# Nanobody designs against a bacterial orotate phosphoribosyltransferase

Target sequence: MSQDQVLDIFRNSEALLEGHFRLTSGRHSNRYVQCAQVLQHPPYTERLSRHLAALLRKGVGLPDVVIGPAMGGILVAYEVGRALGVRAIFTEREKGLMTLRRNFVVRPGETVVVCEDVVTTGGSVREVIDVATAAGGRVAAVAALVDRSNGQVDFGVPFFAALSMEVLSWPPEECPLCKEGTPAIKPGSRT

Starting nanobody (numbered sequentially, not by an antibody scheme): QVQLQESGGGLVQAGGSLRLSCAVSGITFSKATLYWYRQAPGKQRELVAIILTKGGASYADSAKGRFTISRDNTKNTVYLQMDNLKPEDTAVYYCNADINLRQYWGQGTQVTVSS

Folding the sequences together gives this model.
């Protein structure tokens, strides 16, 4: 898939918005990304995940298992696993701790790919890498629908994204959109 | 076809100044948000400055007070004036134009600041 085709999926699903947004952190941003808006459309999720699977095969070969954190990583891991023909599992937080439940296992020596819907700081992905490594797995790559880390993430393994984009934020006093007089809104706000 | 061409890089002594330019063609320049990024060897690419369509500008903490971004819509050119340069500013500098949620990158220009 071309980057224009990927971007059109995000636009057509309204998962990618441009404007002046107030984030929950209190910072302002010029863009908002909600991958759930893509994920609600199985055909879009399938196409993007097939694209990721092709990147993974070319870049690192076929893993034994794909793993993603709940919630957003479940669907991506499932569809990437389906495209690769390998099993797909997920982690869950148990009292804040990223864990494998439901008798899911990573066996010693298995090659693992970690899947996520959106990478911002990479914190959840790092926790999943730690879980898989502690089980004796070898993490070969990370794959995500969206990389919005602004290049600030290094997982120590190749990182493949369907869409990479800059999502900028500022404290309100430094926001150039405020300086232009555009009011900040919360994403998804109706009132 | 969209093209971004950086120029104005080079070798400069610490405390000196450089002005980077980025000529943009193939898009409606006045409707683009323009960015300068830099990438030092062994480091991740970092944002340096932004200028919005109406001239609102924002800077990374490392650039504040020393760097000034500007745009000339008649020449389709974005500039980065870099003053009081430090060895830590040594990097490849890239311009980026964002229009209609599509980003376009230049090939970069090397800036080297010697002590």
């Amino acid at each position: 898939m071309s980057q224009d085709q990927v971007l059109d999926i995000f636009r057509n699903s309204e998962a990618l918005l441009e404007g002046h947004f107030r984030l929950t952190s209190g910072r302002h941003s010029n863009r908002y990304v909600q991958c759930a808006q893509v994920l609600q459309h199985p055909p879009y999720t399938e196409r993007l995940s097939r694209h990721l699977a092709a990147l993974l095969r070319k870049g690192v070969g076929l893993p034994d298992v794909v793993i993603g954190p709940a919630m957003g990583g479940i669907l991506v891991a499932y569809e990437v696993g389906r495209a690769l023909g390998v099993r797909a599992i997920f982690t869950e937080r148990e009292k804040g701790l990223m864990t494998l439940r439901r008798n899911f296992v990573v066996r010693p020596g298995e090659t693992v790919v970690v899947c996520e819907d959106v990478v911002t700081t990479g914190g959840s992905v790092r926790e999943v890498i730690d879980v898989a490594t502690a089980a004796g797995g070898r993490v070969a790559a990370v794959a995500a629908l969206v990389d919005r880390s602004n290049g600030q993430v290094d997982f120590g393994v190749p990182f493949f994204a369907a869409l990479s984009m800059e999502v900028l934020s500022w404290p309100p006093e430094e926001c150039p959109l405020c300086k232009e007089g555009t009011p900040a809104i919360k994403p998804g706000s109706r009132t | 076809q969209v093209q971004l061409q950086e120029s104005g890089g080079g070798l400069v002594q610490a405390g000196g100044s450089l002005r980077l330019s980025c000529a943009v063609s193939g898009i409606t320049f006045s409707k683009a948000t323009l960015y300068w990024y830099r990438q030092a060897p062994g480091k991740q690419r970092e944002l340096v400055a932004i200028i919005l369509t109406k001239g609102g500008a924002s800077y990374a903490d490392s650039a504040k007070g020393r760097f000034t971004i500007s745009r000339d819509n008649t020449k389709n050119t974005v500039y980065l004036q870099m003053d009081n340069l430090k060895p830590e500013d040594t990097a490849v500098y890239y311009c980026n134009a964002d229009i209609n949620l599509r980003q376009y990158w230049g090939q970069g220009t090397q800036v080297t600041v010697s002590s």

All structures and binding outcomes here were computed, and none was measured.

## The CDR2 and CDR3 loops

Design 1, K54N+N100G in the nanobody, was predicted to impair binding relative to the start. K54 in CDR2 had rested against target E180 and made a backbone hydrogen bond to it, while N100 in CDR3 had a backbone hydrogen bond to target R11. The variant had no reliable pose, and the two effects could not be separated.

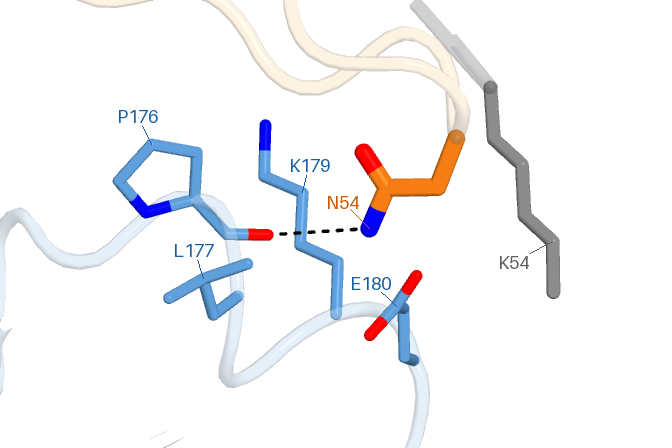
K54N near target P176, L177, K179 and E180, with the old side chain gray, the new one orange and target residues blue. Here and below, any dashes link polar atoms that lie close in one sampled model; only those that persist from model to model count as bonds in the text.

Design 2 applied L52E+R102N to the start, and predicted binding weakened. L52 had lain against target P176, L177 and E180, and R102 had formed salt bridges with target D4 and D8. The new contacts were uncertain, but placing an acid beside E180 or removing the positive charge could each have been costly.

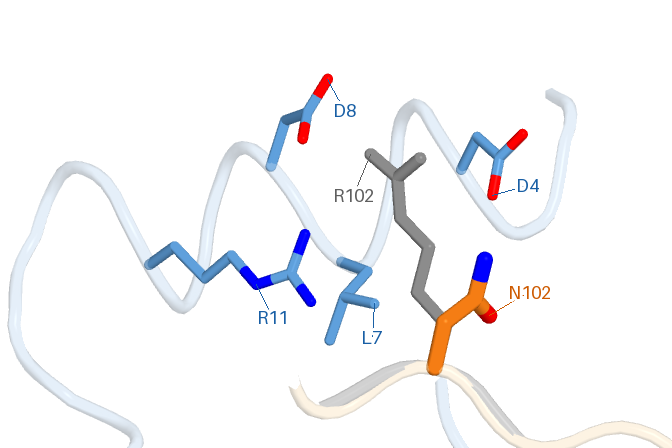
R102N overlaid on the earlier pose, with target D4, L7, D8 and R11.

Design 3, R102G alone, impaired modelled binding and left the nanobody's placement unclear. Glycine cannot pair with target D4 or D8, and it makes a loop more flexible. The arginine was apparently useful despite lying near the like charge of target R11.

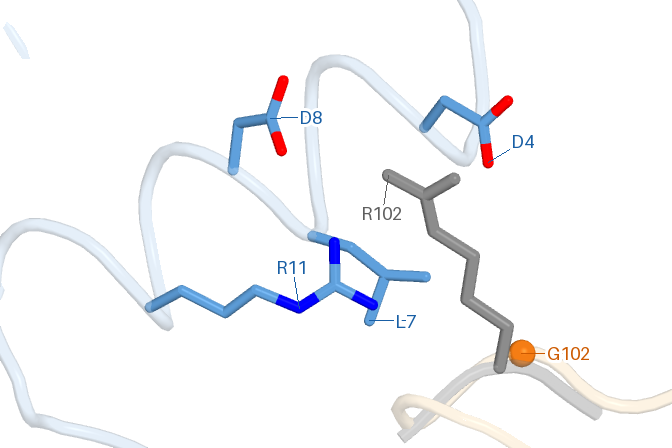
R102G with target D4, L7, D8 and R11.

In design 4, S58F+R102S was predicted to impair binding. S58 had nestled against target W170 and P176, hydrogen bonding to the tryptophan. No dependable pose emerged, but the changes removed both that hydroxyl and the charge that had paired with target D4 and D8.

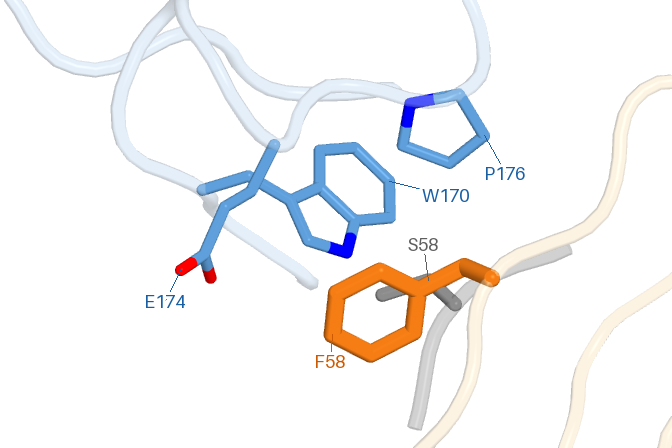
S58F with target W170, E174 and P176.

Design 5 combined G56D+S58E+N100Q+R102K, and computed binding fell. G56 had made a backbone hydrogen bond to target E180. The new acids at 56 and 58 may have been repelled by target E180 and E174, although the placement was uncertain. Whether lysine could stand in for R102 remained open.

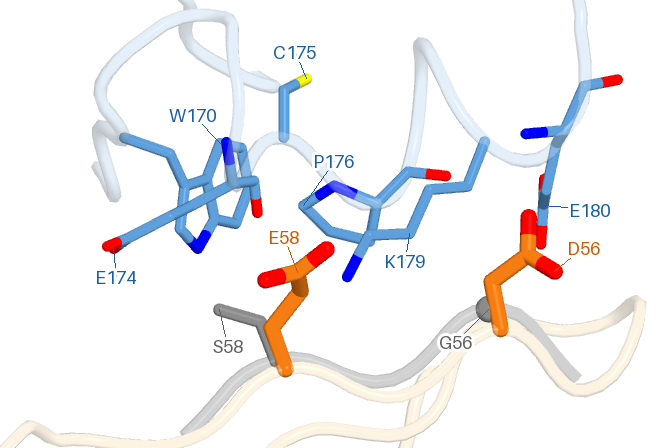
S58E and G56D overlaid on the earlier pose, with target W170, E174, C175, P176, K179 and E180.

Design 6, L52I+A57D+D98Y+L101K, was predicted to impair binding and gave no trustworthy pose. D98 had formed a salt bridge with target R31, and L101 had sat among target R11, L16, E18 and R31. Removing the acid while bringing a lysine near those arginines was a plausible cost, though the CDR2 changes may have contributed.

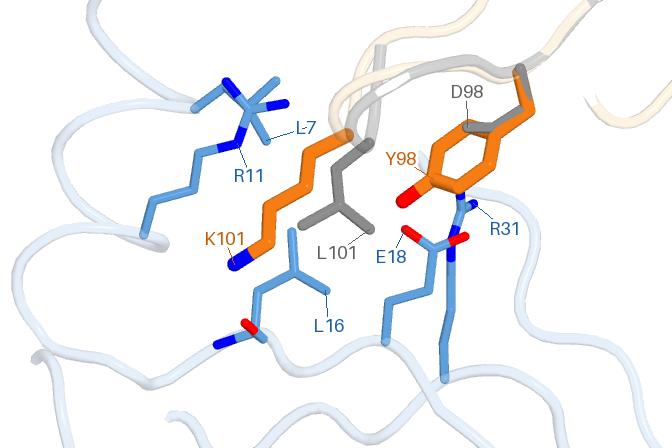
L101K and D98Y overlaid on the earlier pose, with target L7, R11, L16, E18 and R31.

With S58F alone, design 7 showed poorer predicted binding than the start. Its contacts could not be assigned. The ring may have been too large for the space that serine had occupied beside target W170 and P176.

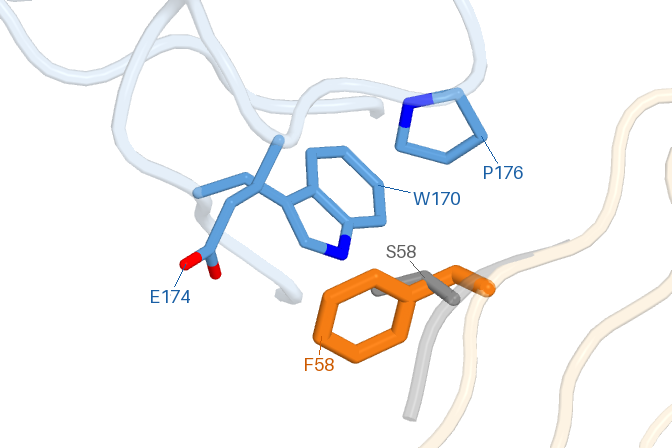
S58F beside target W170, E174 and P176.

Design 8, K54S, impaired computed binding, with no settled pose. Serine can still make a backbone hydrogen bond, so the likelier loss was lysine's long, positive side chain against target E180. The start remained the best design so far.

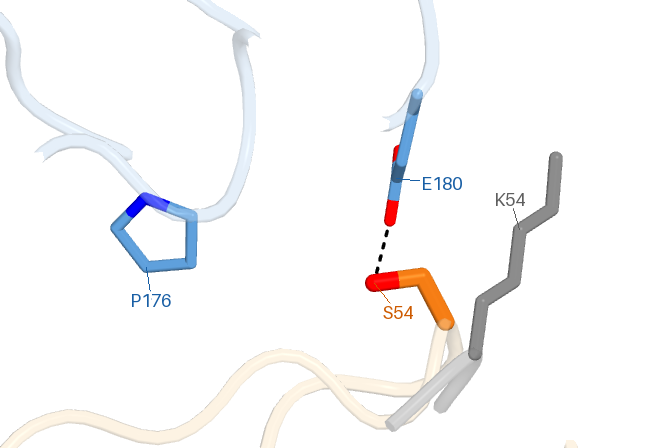
K54S with target P176 and E180.

## CDR1 beside target N30 and R31

Design 9, T33I, was predicted to improve binding. T33 had made no consistent contact, whereas I33 grazed target N30 and R31. Elsewhere, nanobody L47 lost its contact with target L168. These differences did not clearly explain the gain. T33I was carried forward in the best design so far.

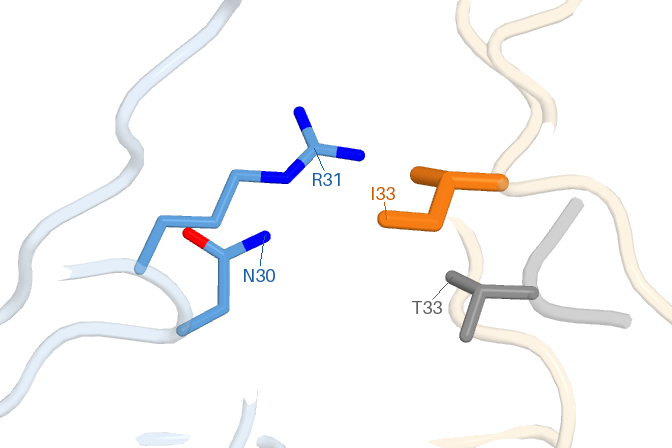
T33I with target N30 and R31.

## Nonpolar contacts of CDR2 and CDR3

Design 10 added S58L and was predicted to impair binding severely. Serine's fit against target W170 and P176 gave way to an unresolved pose. As with phenylalanine, crowding seemed a likely cause, and S58 was kept.

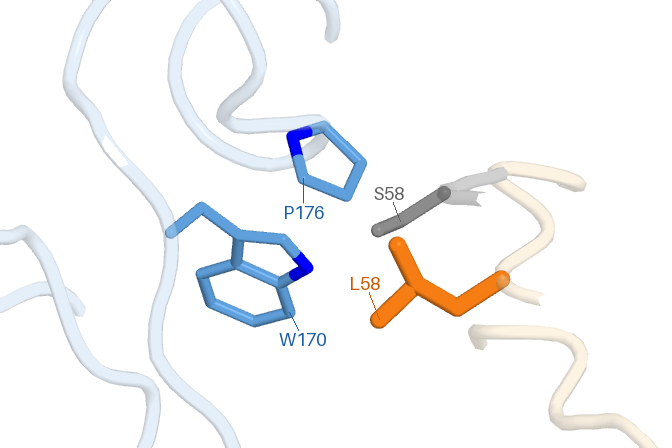
S58L with target W170 and P176.

In design 11, L101Q weakened modelled binding. In the best design so far, L101 lay against target L7, L16, R31 and M165, a largely nonpolar patch. Glutamine could not be placed reliably, and its amide probably suited that patch poorly. The change was dropped.

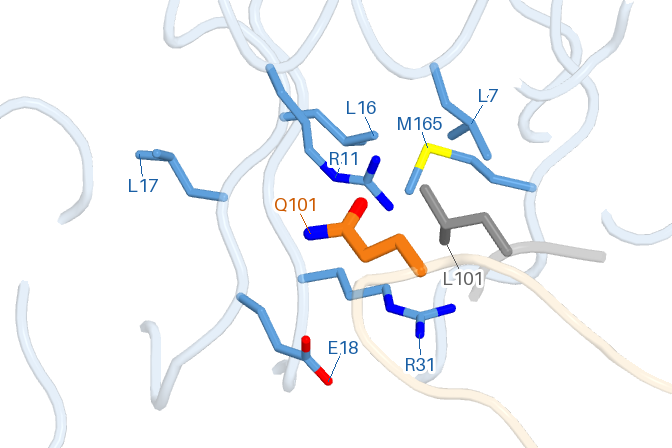
L101Q with target L7, R11, L16, L17, E18, R31 and M165.

Design 12, L52R+K54Y, brought a large predicted loss of binding and was set aside. It put a charge where leucine had met target P176 and L177, and removed the lysine beside target E180. Either could have mattered, and there was no credible pose to distinguish them.

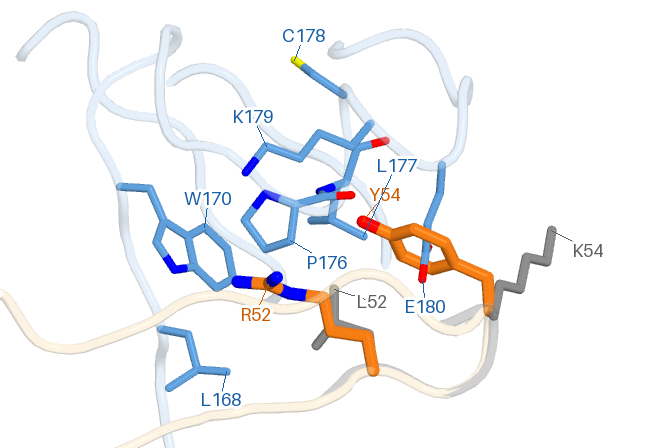
L52R and K54Y overlaid on the earlier pose, with target L168, W170 and P176 through E180.

Design 13, L101F, improved predicted binding and became the best design so far. Phenylalanine kept leucine's contacts with target L16, R31 and M165 and exchanged L7 for E18. The broader ring may have covered this patch better. The gain came even though nanobody L52 lost contact with target E180 and K54 lost its backbone hydrogen bond to it.

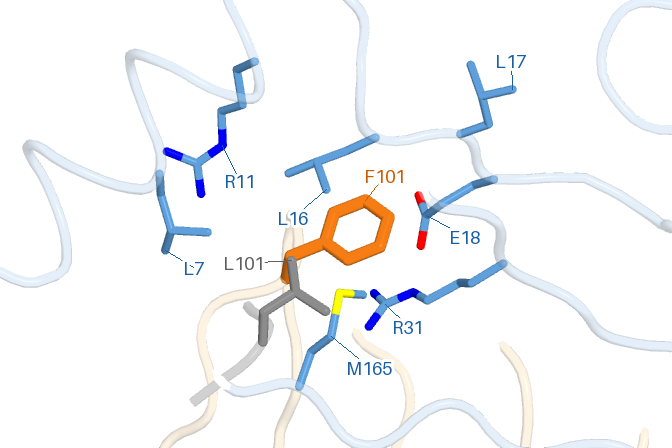
L101F with target L7, R11, L16, L17, E18, R31 and M165.

Design 14 added A32S+S58A and was predicted to improve binding, so both changes were kept. Position 32 had no lasting target contact before or after. A58 still lay against target W170 and P176, without serine's hydrogen bond. Nanobody I50 gained contact with target W170, and the lost links from L52 and K54 to target E180 returned. Neither change was isolated, but small size at 58 appeared to matter more than the hydroxyl.

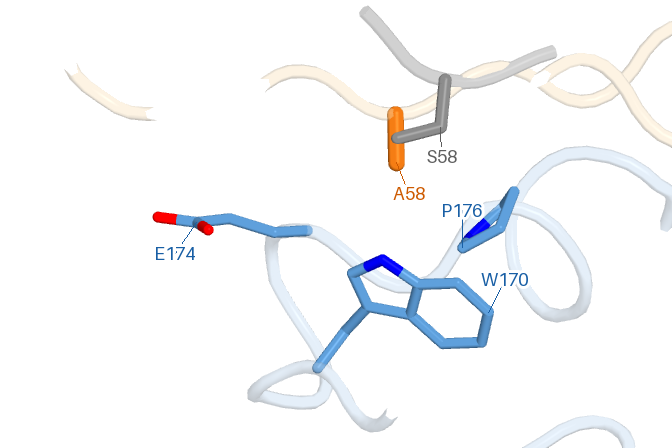
S58A with target W170, E174 and P176.

Design 15, I33D+G55L+N100L+F101G, sharply impaired computed binding and was discarded. It stripped away the ring that had met target L16, E18, R31 and M165, and put an acid at 33. It also altered G55 and N100, which had backbone hydrogen bonds to target E180 and R11, respectively. Losing the ring was a likely contributor, but the pose was uncertain and no change could be singled out.

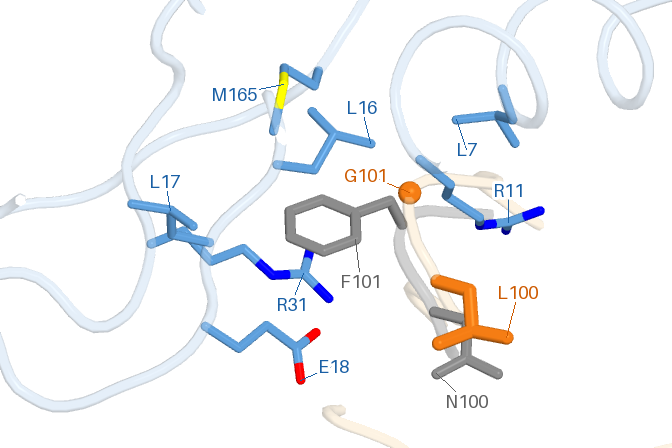
F101G and N100L overlaid on the earlier pose, with target L7, R11, L16, L17, E18, R31 and M165.

## The rim of the interface

Design 16 added T28I+A57E+I99L+Q103K to design 14 and was predicted to improve binding. Position 28 still had no steady contact, L99 newly brushed target R11, and K103 only grazed target E166, as glutamine had. E57 kept alanine's backbone hydrogen bond to target K179. Charge attraction from E57 to K179 and from K103 to E166 may have helped, but neither pair formed a salt bridge, and the contacts left the gain largely unexplained.

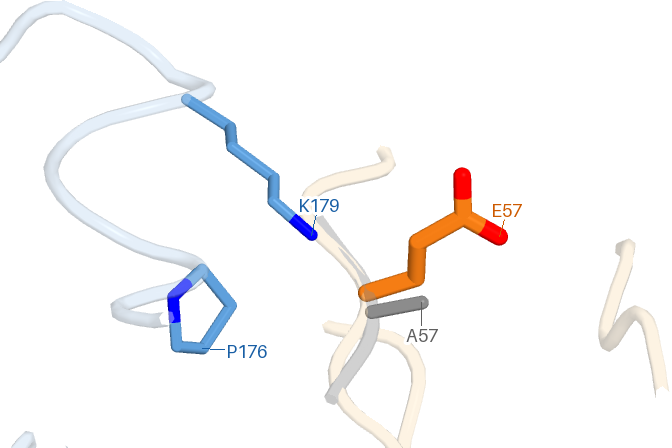
A57E with target P176 and K179.

## The whole interface

Design 16 was the best overall, carrying T28I+A32S+T33I+A57E+S58A+I99L+L101F+Q103K. Its interface was modelled with confidence, and its predicted binding was far better than that of the start.

Final sequence: QVQLQESGGGLVQAGGSLRLSCAVSGIIFSKSILYWYRQAPGKQRELVAIILTKGGEAYADSAKGRFTISRDNTKNTVYLQMDNLKPEDTAVYYCNADLNFRKYWGQGTQVTVSS

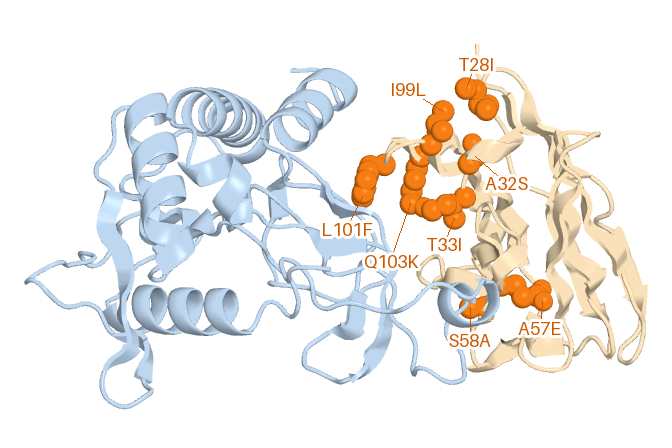
The final complex, with the target pale blue, the nanobody pale orange and side chains that differ from the start as orange spheres.

In CDR3, the predictions favored a large nonpolar residue at 101, with phenylalanine the best of those tried against target L16, E18, R31 and M165. Around it, the best design kept D98 paired with target R31 and R102 with target D4. In CDR2, they favored a small residue at 58 against target W170 and P176, and lysine at 54 beside target E180. L52 against target P176 and L177, and the backbone hydrogen bonds from G55 and G56 to target E180, were also retained, though these positions were never varied alone.

In CDR1, isoleucine was preferred to threonine at 33. The unchanged framework contributed too, with Y37 meeting target E166, L47 meeting target L168 and K64 pairing with target E174.

The predictions argued against bulk at 58, a polar residue at 101, and removing the long positive side chains at 54 or 102. Less directly, combined changes also disfavored a charge at 52, acids at 56 and 58, and glycine at 101.